# Reshaping a minibinder against a YjgF-like protein

Our target was a YjgF-like protein from the fungus Coleophoma, possibly a single domain of a longer chain.

The target's sequence: MSLPPSTPSIETFHPAGYPAAPPNMSHVVRAGNMVYTSGQIALDLNGCIPSGFEDQVTVALENLGRCLEAAEAKVSDIVHIRYYIVDFDPTLTTQPHNKYLLKFLNGHRPCCTLVPVPYLAKSEFKFEIEAVAAISV

The 92-residue starting binder: SGGPTREDIERGIAILEQAKGNVRDPSKIAKSIDDVIRMFGELLAKVPPSEIKSDPAFDRMAEALQELSQARSPEQAEKRLRELIAFLEGRL

The two are predicted to dock like this:
């Protein structure tokens, strides 16, 4: 394997059916074998934002899955997830998002960081998640 | 879709029973707990989100898995494993 190119290959992806990304970002970027997603929020393909937190987690994870698929990454390729929760309550014995993460990860156990935040980009969003994945070339 | 099959659930119970048999074996218990967590993730992947939202048993299952991963004694681990077995048996 020779030295990497001085200008690595960088590709952007927009999952099918998604609204266009804002002018200053892409939904998904692949740099060599590494895939990076922008933070995925609970905006479904019909432009609706569910009012309930658990439905928002479900929609955000579906969107994350679409981002990975667009760049040909699988859930099992995920190296790290970081997710952001508005109104996070650390005193709950069971966090309501955990069962949806377990389902989405399908037995895969990536690095994880939870970040409680006061706000996301709109007041309606309560959950946001981003991922980094490494695909096989 | 269609959720976990009966065979899936029976295999899950077998994994839980093996973990329960290992709770006093320090060389095996960590891997047994990892196998249990992986198995539940694989089963949940087959369950629709609407079913997970509508049945509080899934919150209790997630809590038992977290407590199992944090158990500090064989007795604590065994208690959580029995709860998880009951959860799967209730779905046969």
């Amino acid at each position: 394997m020779s030295l990497p190119p001085s200008t690595p290959s960088i590709e952007t992806f927009h999952p099918a059916g998604y609204p266009a990304a804002p002018p200053n970002m892409s939904h998904v970027v692949r740099a060599g074998n590494m895939v990076y997603t922008s933070g995925q929020i609970a905006l479904d393909l019909n432009g609706c934002i569910p009012s309930g937190f658990e439905d928002q987690v479900t929609v955000a994870l579906e969107n994350l899955g679409r981002c990975l698929e667009a760049a040909e990454a699988k859930v099992s390729d995920i190296v790290h997830i970081r997710y952001y929760i508005v109104d996070f309550d650390p005193t709950l014995t069971t966090q309501p998002h955990n069962k949806y993460l377990l389902k989405f990860l399908n037995g895969h156990r990536p690095c994880c960081t939870l970040v409680p935040v006061p706000y996301l980009a709109k007041s309606e969003f309560k959950f946001e998640i981003e991922a980094v994945a490494a695909i096989s070339v | 879709s269609g959720g976990p099959t009966r065979e899936d659930i029976e295999r899950g119970i077998a994994i839980l029973e093996q973990a329960k048999g290992n709770v006093r074996d320090p060389s095996k218990i960590a891997k047994s707990i990892d196998d249990v967590i992986r198995m539940f993730g694989e089963l949940l992947a087959k369950v629709p989100p609407s079913e997970i939202k509508s049945d509080p048993a899934f919150d209790r299952m997630a809590e038992a898995l977290q407590e199992l991963s944090q158990a500090r004694s064989p007795e604590q681990a065994e208690k959580r494993l029995r709860e998880l077995i009951a959860f799967l048996e209730g779905r046969l």

The site on the target included helical residues Glu54, Asp55, Thr58 and a stretch from Asn98 to Lys103, flanked by loops carrying Thr93, Thr94 and Asn106 to Arg109. Every structure and outcome here was predicted by a model, and none was tested at the bench.

Each mutant carried one change to the binder and was compared with the baseline, the best design up to that point.

## Serine in place of Asp59

With serine in place of Asp59, the binder was predicted to fall far below the baseline. On the binder's fourth helix, the aspartate had formed a salt bridge with the target's Lys99. Serine is shorter and uncharged, and the mutant could not be placed reliably on the target, suggesting that the charge pairing mattered.

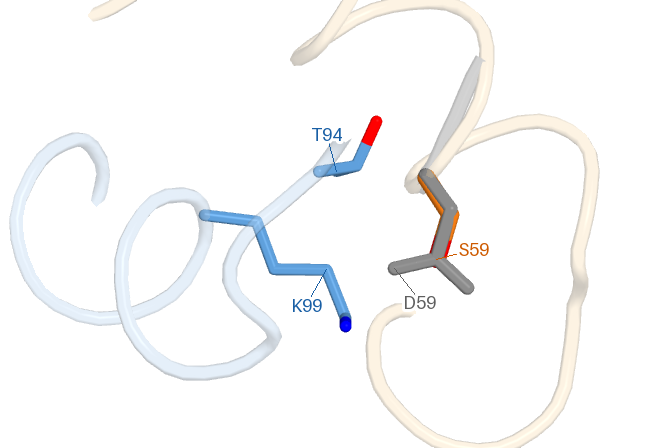
Serine in place of Asp59, overlaid on the earlier pose near Thr94 and Lys99, with the old side chain gray, the new one orange and target residues blue. These views use one predicted model apiece and draw its polar contacts as dashes; the description keeps to bonds found in a majority of the models.

## Valine in place of Asp34

For valine in place of Asp34, predicted affinity went sharply down. This aspartate, on the second helix, had made a salt bridge with the target's Arg109. Valine only grazed the arginine, and the missing negative charge probably explained the loss.

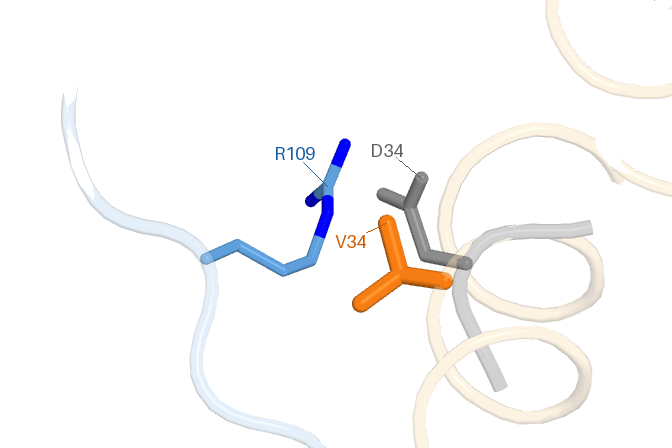
Valine in place of Asp34, beside the target's Arg109.

## Isoleucine in place of Leu65

Let's talk about isoleucine in place of Leu65. It left predicted binding about the same. Both side chains reached from the fourth helix just to the edge of the target's Leu102, so the swap preserved size, hydrophobicity and contact. Leucine stayed.

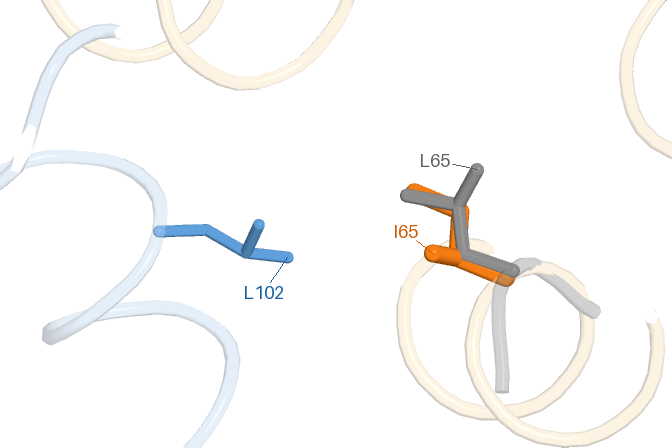
Isoleucine in place of Leu65, near the target's Leu102.

## Lysine in place of Leu65

As long as it carried lysine in place of Leu65, the binder was expected to trail the baseline badly. The light contact with the target's Leu102 gave way to an uncertain binding arrangement. Since isoleucine had been tolerated, the likely trouble was a charge in hydrophobic surroundings, possibly within the binder's own fold.

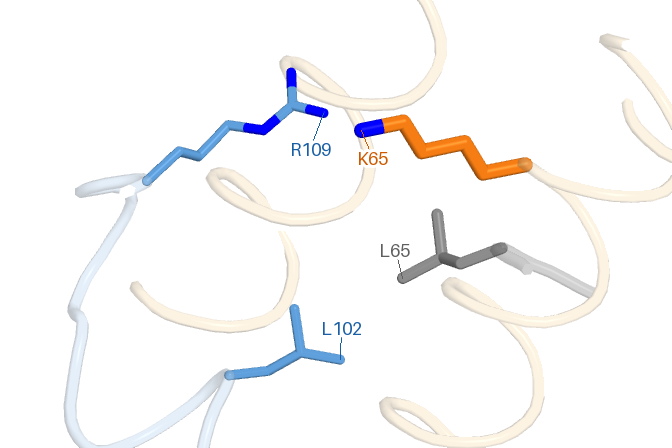
Lysine in place of Leu65, overlaid on the earlier pose near the target's Leu102 and Arg109.

## Tryptophan in place of Leu44

The call on tryptophan in place of Leu44 was a large drop in predicted affinity. On the second helix, leucine had rested against the target's Leu102 and Lys103, with a backbone hydrogen bond to the latter. Tryptophan still touched both but lost the bond, perhaps because its bulk held the backbone away.

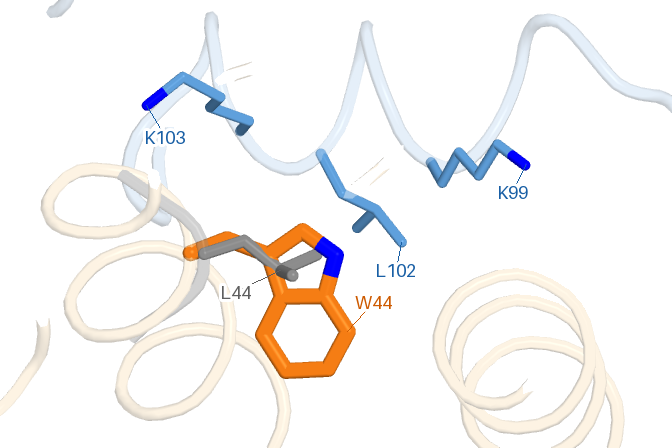
Tryptophan in place of Leu44, with the target's Lys99, Leu102 and Lys103.

## Lysine in place of Leu44

Now consider lysine in place of Leu44. It severely hurt predicted binding, and no dependable complex emerged. Lysine would have brought a positive charge up to the target's Leu102 and Lys103. Together, the two mutants suggested a need for a hydrophobic side chain of moderate size.

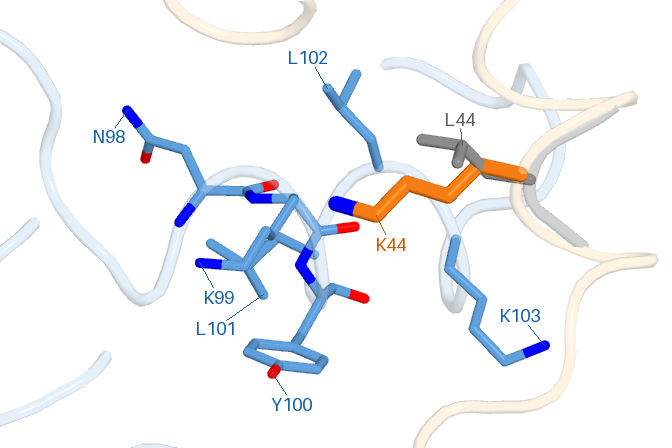
Lysine in place of Leu44, overlaid on the earlier pose beside target residues Asn98 through Lys103.

## Alanine in place of Pro49

Given alanine in place of Pro49, the binder was predicted to outbind the baseline. Proline, on the third helix, had leaned on the target's Thr58 and Lys103, whereas alanine merely brushed those and Tyr100. Lighter contact did not explain the gain, though a less constrained backbone might have helped. This mutant became the baseline.

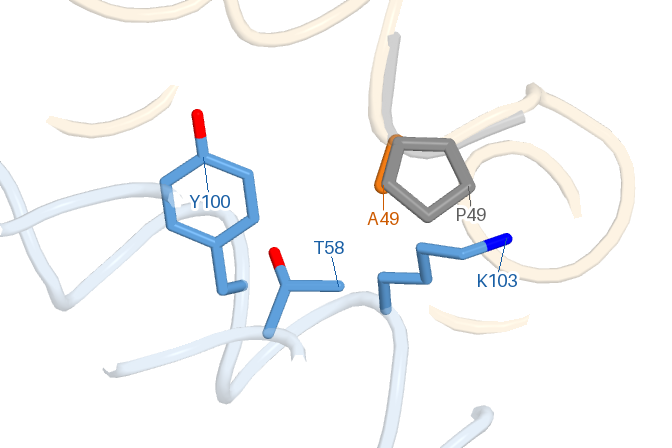
Alanine in place of Pro49, near the target's Thr58, Tyr100 and Lys103.

## Tryptophan in place of Lys53

With tryptophan in place of Lys53, the affinity forecast pointed down. This third-helix lysine had formed a salt bridge with the target's Asp55. Tryptophan lay against the neighboring Glu54 instead, apparently a poor trade, and the binder's Glu63 also stopped resting on the target's Thr94.

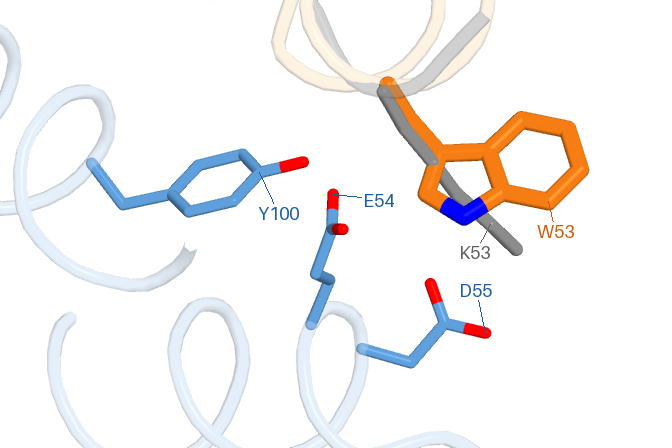
Tryptophan in place of Lys53, with the target's Glu54, Asp55 and Tyr100.

## Tyrosine in place of Lys53

Let's turn to tyrosine in place of Lys53. It weakened predicted binding too. The ring again met the target's Glu54, and the same contacts with Asp55 and Thr94 disappeared. This acidic patch seemed to prefer a positive charge to an aromatic ring, so lysine stayed.

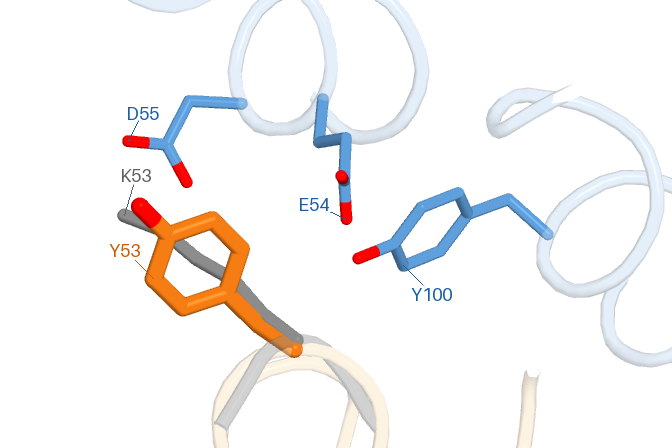
Tyrosine in place of Lys53, with the target's Glu54, Asp55 and Tyr100.

## Glutamate in place of Ile52

Carrying glutamate in place of Ile52, the binder was expected to underperform the baseline by a wide margin. Isoleucine, on the third helix, had nestled among the target's Lys99, Tyr100 and Lys103, and glutamate lost touch with Lys103. The binder's Ala45 also lost its backbone hydrogen bond to that lysine, and its Lys53 no longer lay against the target's Asp55. Lysines have long hydrocarbon stems, so this spot probably called for a nonpolar partner despite the nearby charges.

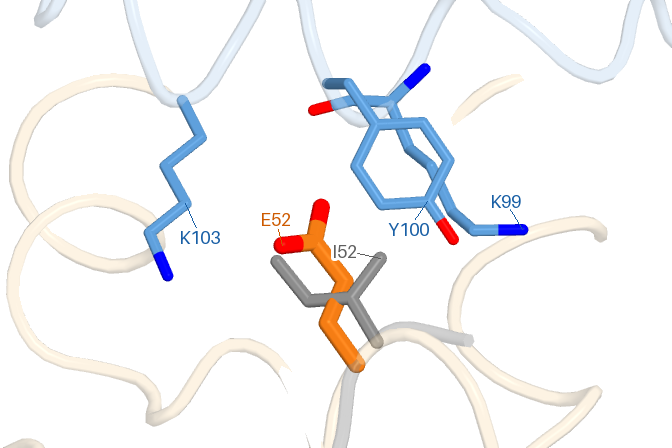
Glutamate in place of Ile52, among the target's Lys99, Tyr100 and Lys103.

## Leucine in place of Ile52

For leucine in place of Ile52, predicted affinity went up. Leucine kept the contacts with the target's Lys99, Tyr100 and Lys103. The binder's Lys53 gained a backbone hydrogen bond to Tyr100, while its Glu63 lost a hydrogen bond to the target's Thr94. Different branching may have let the helix settle more comfortably. The new baseline carried Ala49 and Leu52.

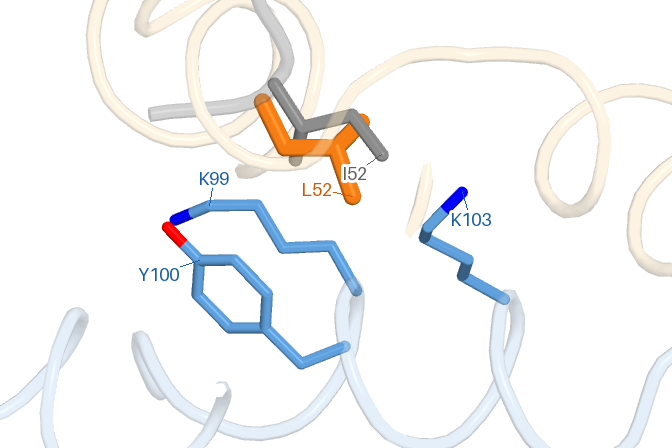
Leucine in place of Ile52, among the target's Lys99, Tyr100 and Lys103.

## Histidine in place of Glu42

Take histidine in place of Glu42. It made little difference to predicted binding. From the second helix, glutamate had skimmed the target's Asn106 and Gly107. Histidine hydrogen-bonded to Asn106, including its backbone, and the binder's Glu63 regained its bond to the target's Thr94. Perhaps these bonds only replaced ones to water. The change was not kept.

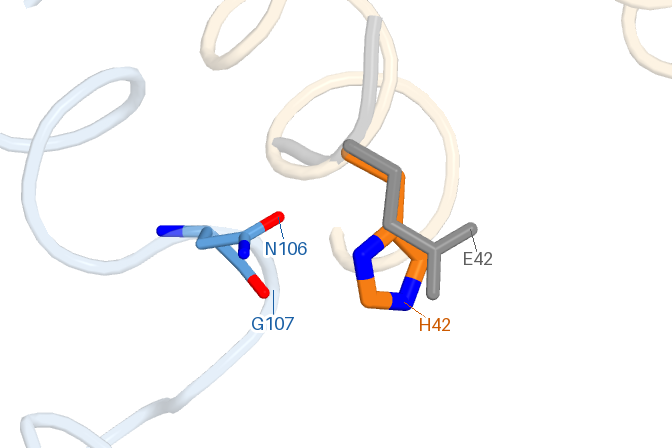
Histidine in place of Glu42, beside the target's Asn106 and Gly107.

## Tyrosine in place of Ala62

With tyrosine in place of Ala62, the binder was predicted to beat the baseline. The small fourth-helix alanine had scarcely reached the target's Asn98, Lys99 and Leu102. Tyrosine pressed against Thr94, Asn98 and Leu102, plausibly filling spare room. Elsewhere, the binder's Arg38 gained a hydrogen bond to the backbone of the target's Gly107 and a contact with Arg109. Tyr62 joined the baseline.

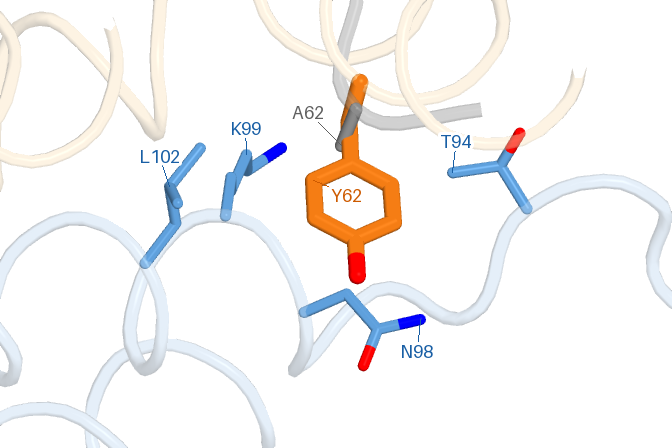
Tyrosine in place of Ala62, with the target's Thr94, Asn98, Lys99 and Leu102.

## Asparagine in place of Glu63

The affinity forecast for asparagine in place of Glu63 was flat. This fourth-helix glutamate had by now come to rest on the target's Thr93. The shorter, neutral asparagine only brushed Thr93 and Thr94, suggesting that neither the charge nor the close contact was essential. Glutamate remained.

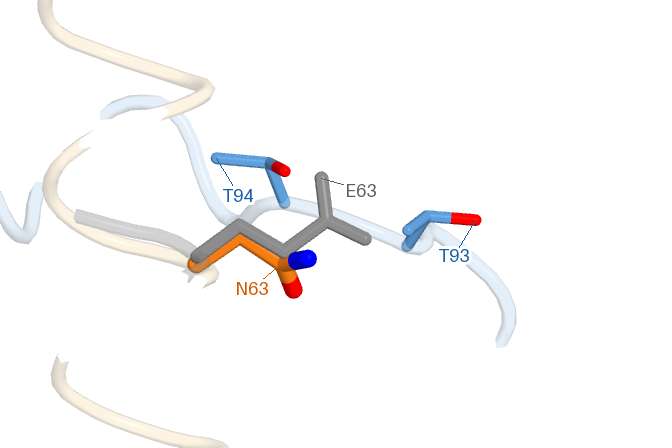
Asparagine in place of Glu63, near the target's Thr93 and Thr94.

## Tyrosine in place of Glu63

Let's look at tyrosine in place of Glu63. It left predicted binding essentially unchanged. The ring covered the target's Thr94 as well as Thr93, while the binder's Lys53 stopped resting against the target's Asp55. Position 63 appeared permissive, and the baseline stood.

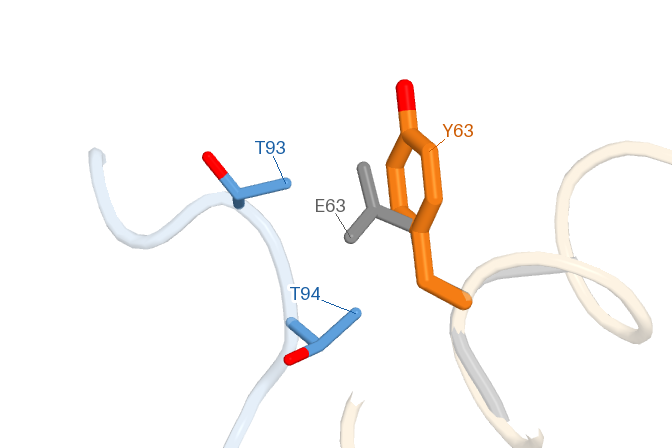
Tyrosine in place of Glu63, near the target's Thr93 and Thr94.

## Tyrosine in place of Val47

With tyrosine in place of Val47, the binder was expected to track the baseline closely. This loop position kept its backbone hydrogen bond to the target's Lys103, an interaction that needs no particular side chain. The binder's Leu44 gained contact with the target's Lys99, without evident benefit. Valine stayed.

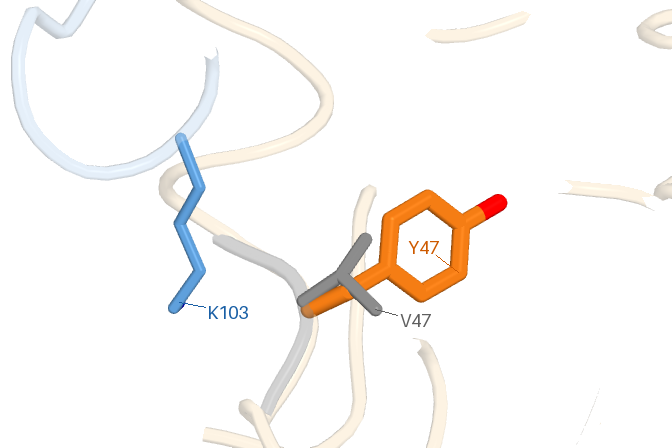
Tyrosine in place of Val47, beside the target's Lys103.

## The resulting design and what the target wanted

The best design combined alanine in place of Pro49, leucine in place of Ile52 and tyrosine in place of Ala62. It was predicted to bind far better than the starting design, with a confidently modelled interface.

Its sequence: SGGPTREDIERGIAILEQAKGNVRDPSKIAKSIDDVIRMFGELLAKVPASELKSDPAFDRMYEALQELSQARSPEQAEKRLRELIAFLEGRL

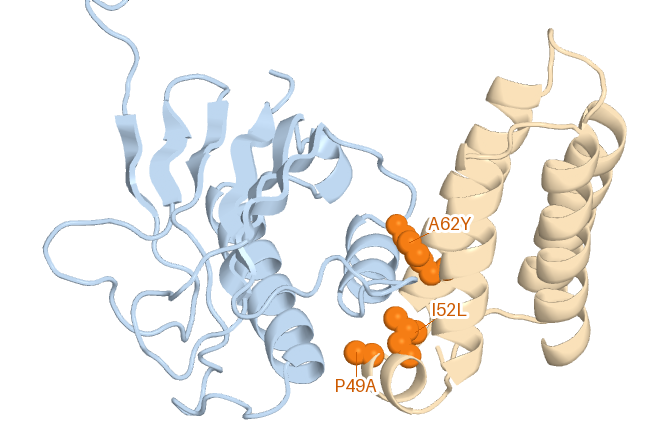
The final complex, with the target pale blue, the binder pale orange and the side chains that differ from the start as orange spheres.

The predictions favored complementary charges at the binder's Asp34, Lys53 and Asp59, facing the target's Arg109, Asp55 and Lys99 respectively. Between them, they favored leucines at binder positions 44 and 52, against the target's Lys99 to Lys103 stretch, whose Lys103 also made hydrogen bonds involving the backbone at binder positions 44, 45 and 47. They preferred alanine to proline at 49, tyrosine to alanine at 62, and a hydrophobic side chain at 65.

Binder positions 42, 47 and 63 tolerated the changes tried, but extra contacts there brought no predicted gain. The predictions argued against removing the salt bridges, introducing charge at 44, 52 or 65, and crowding position 44 with a large ring.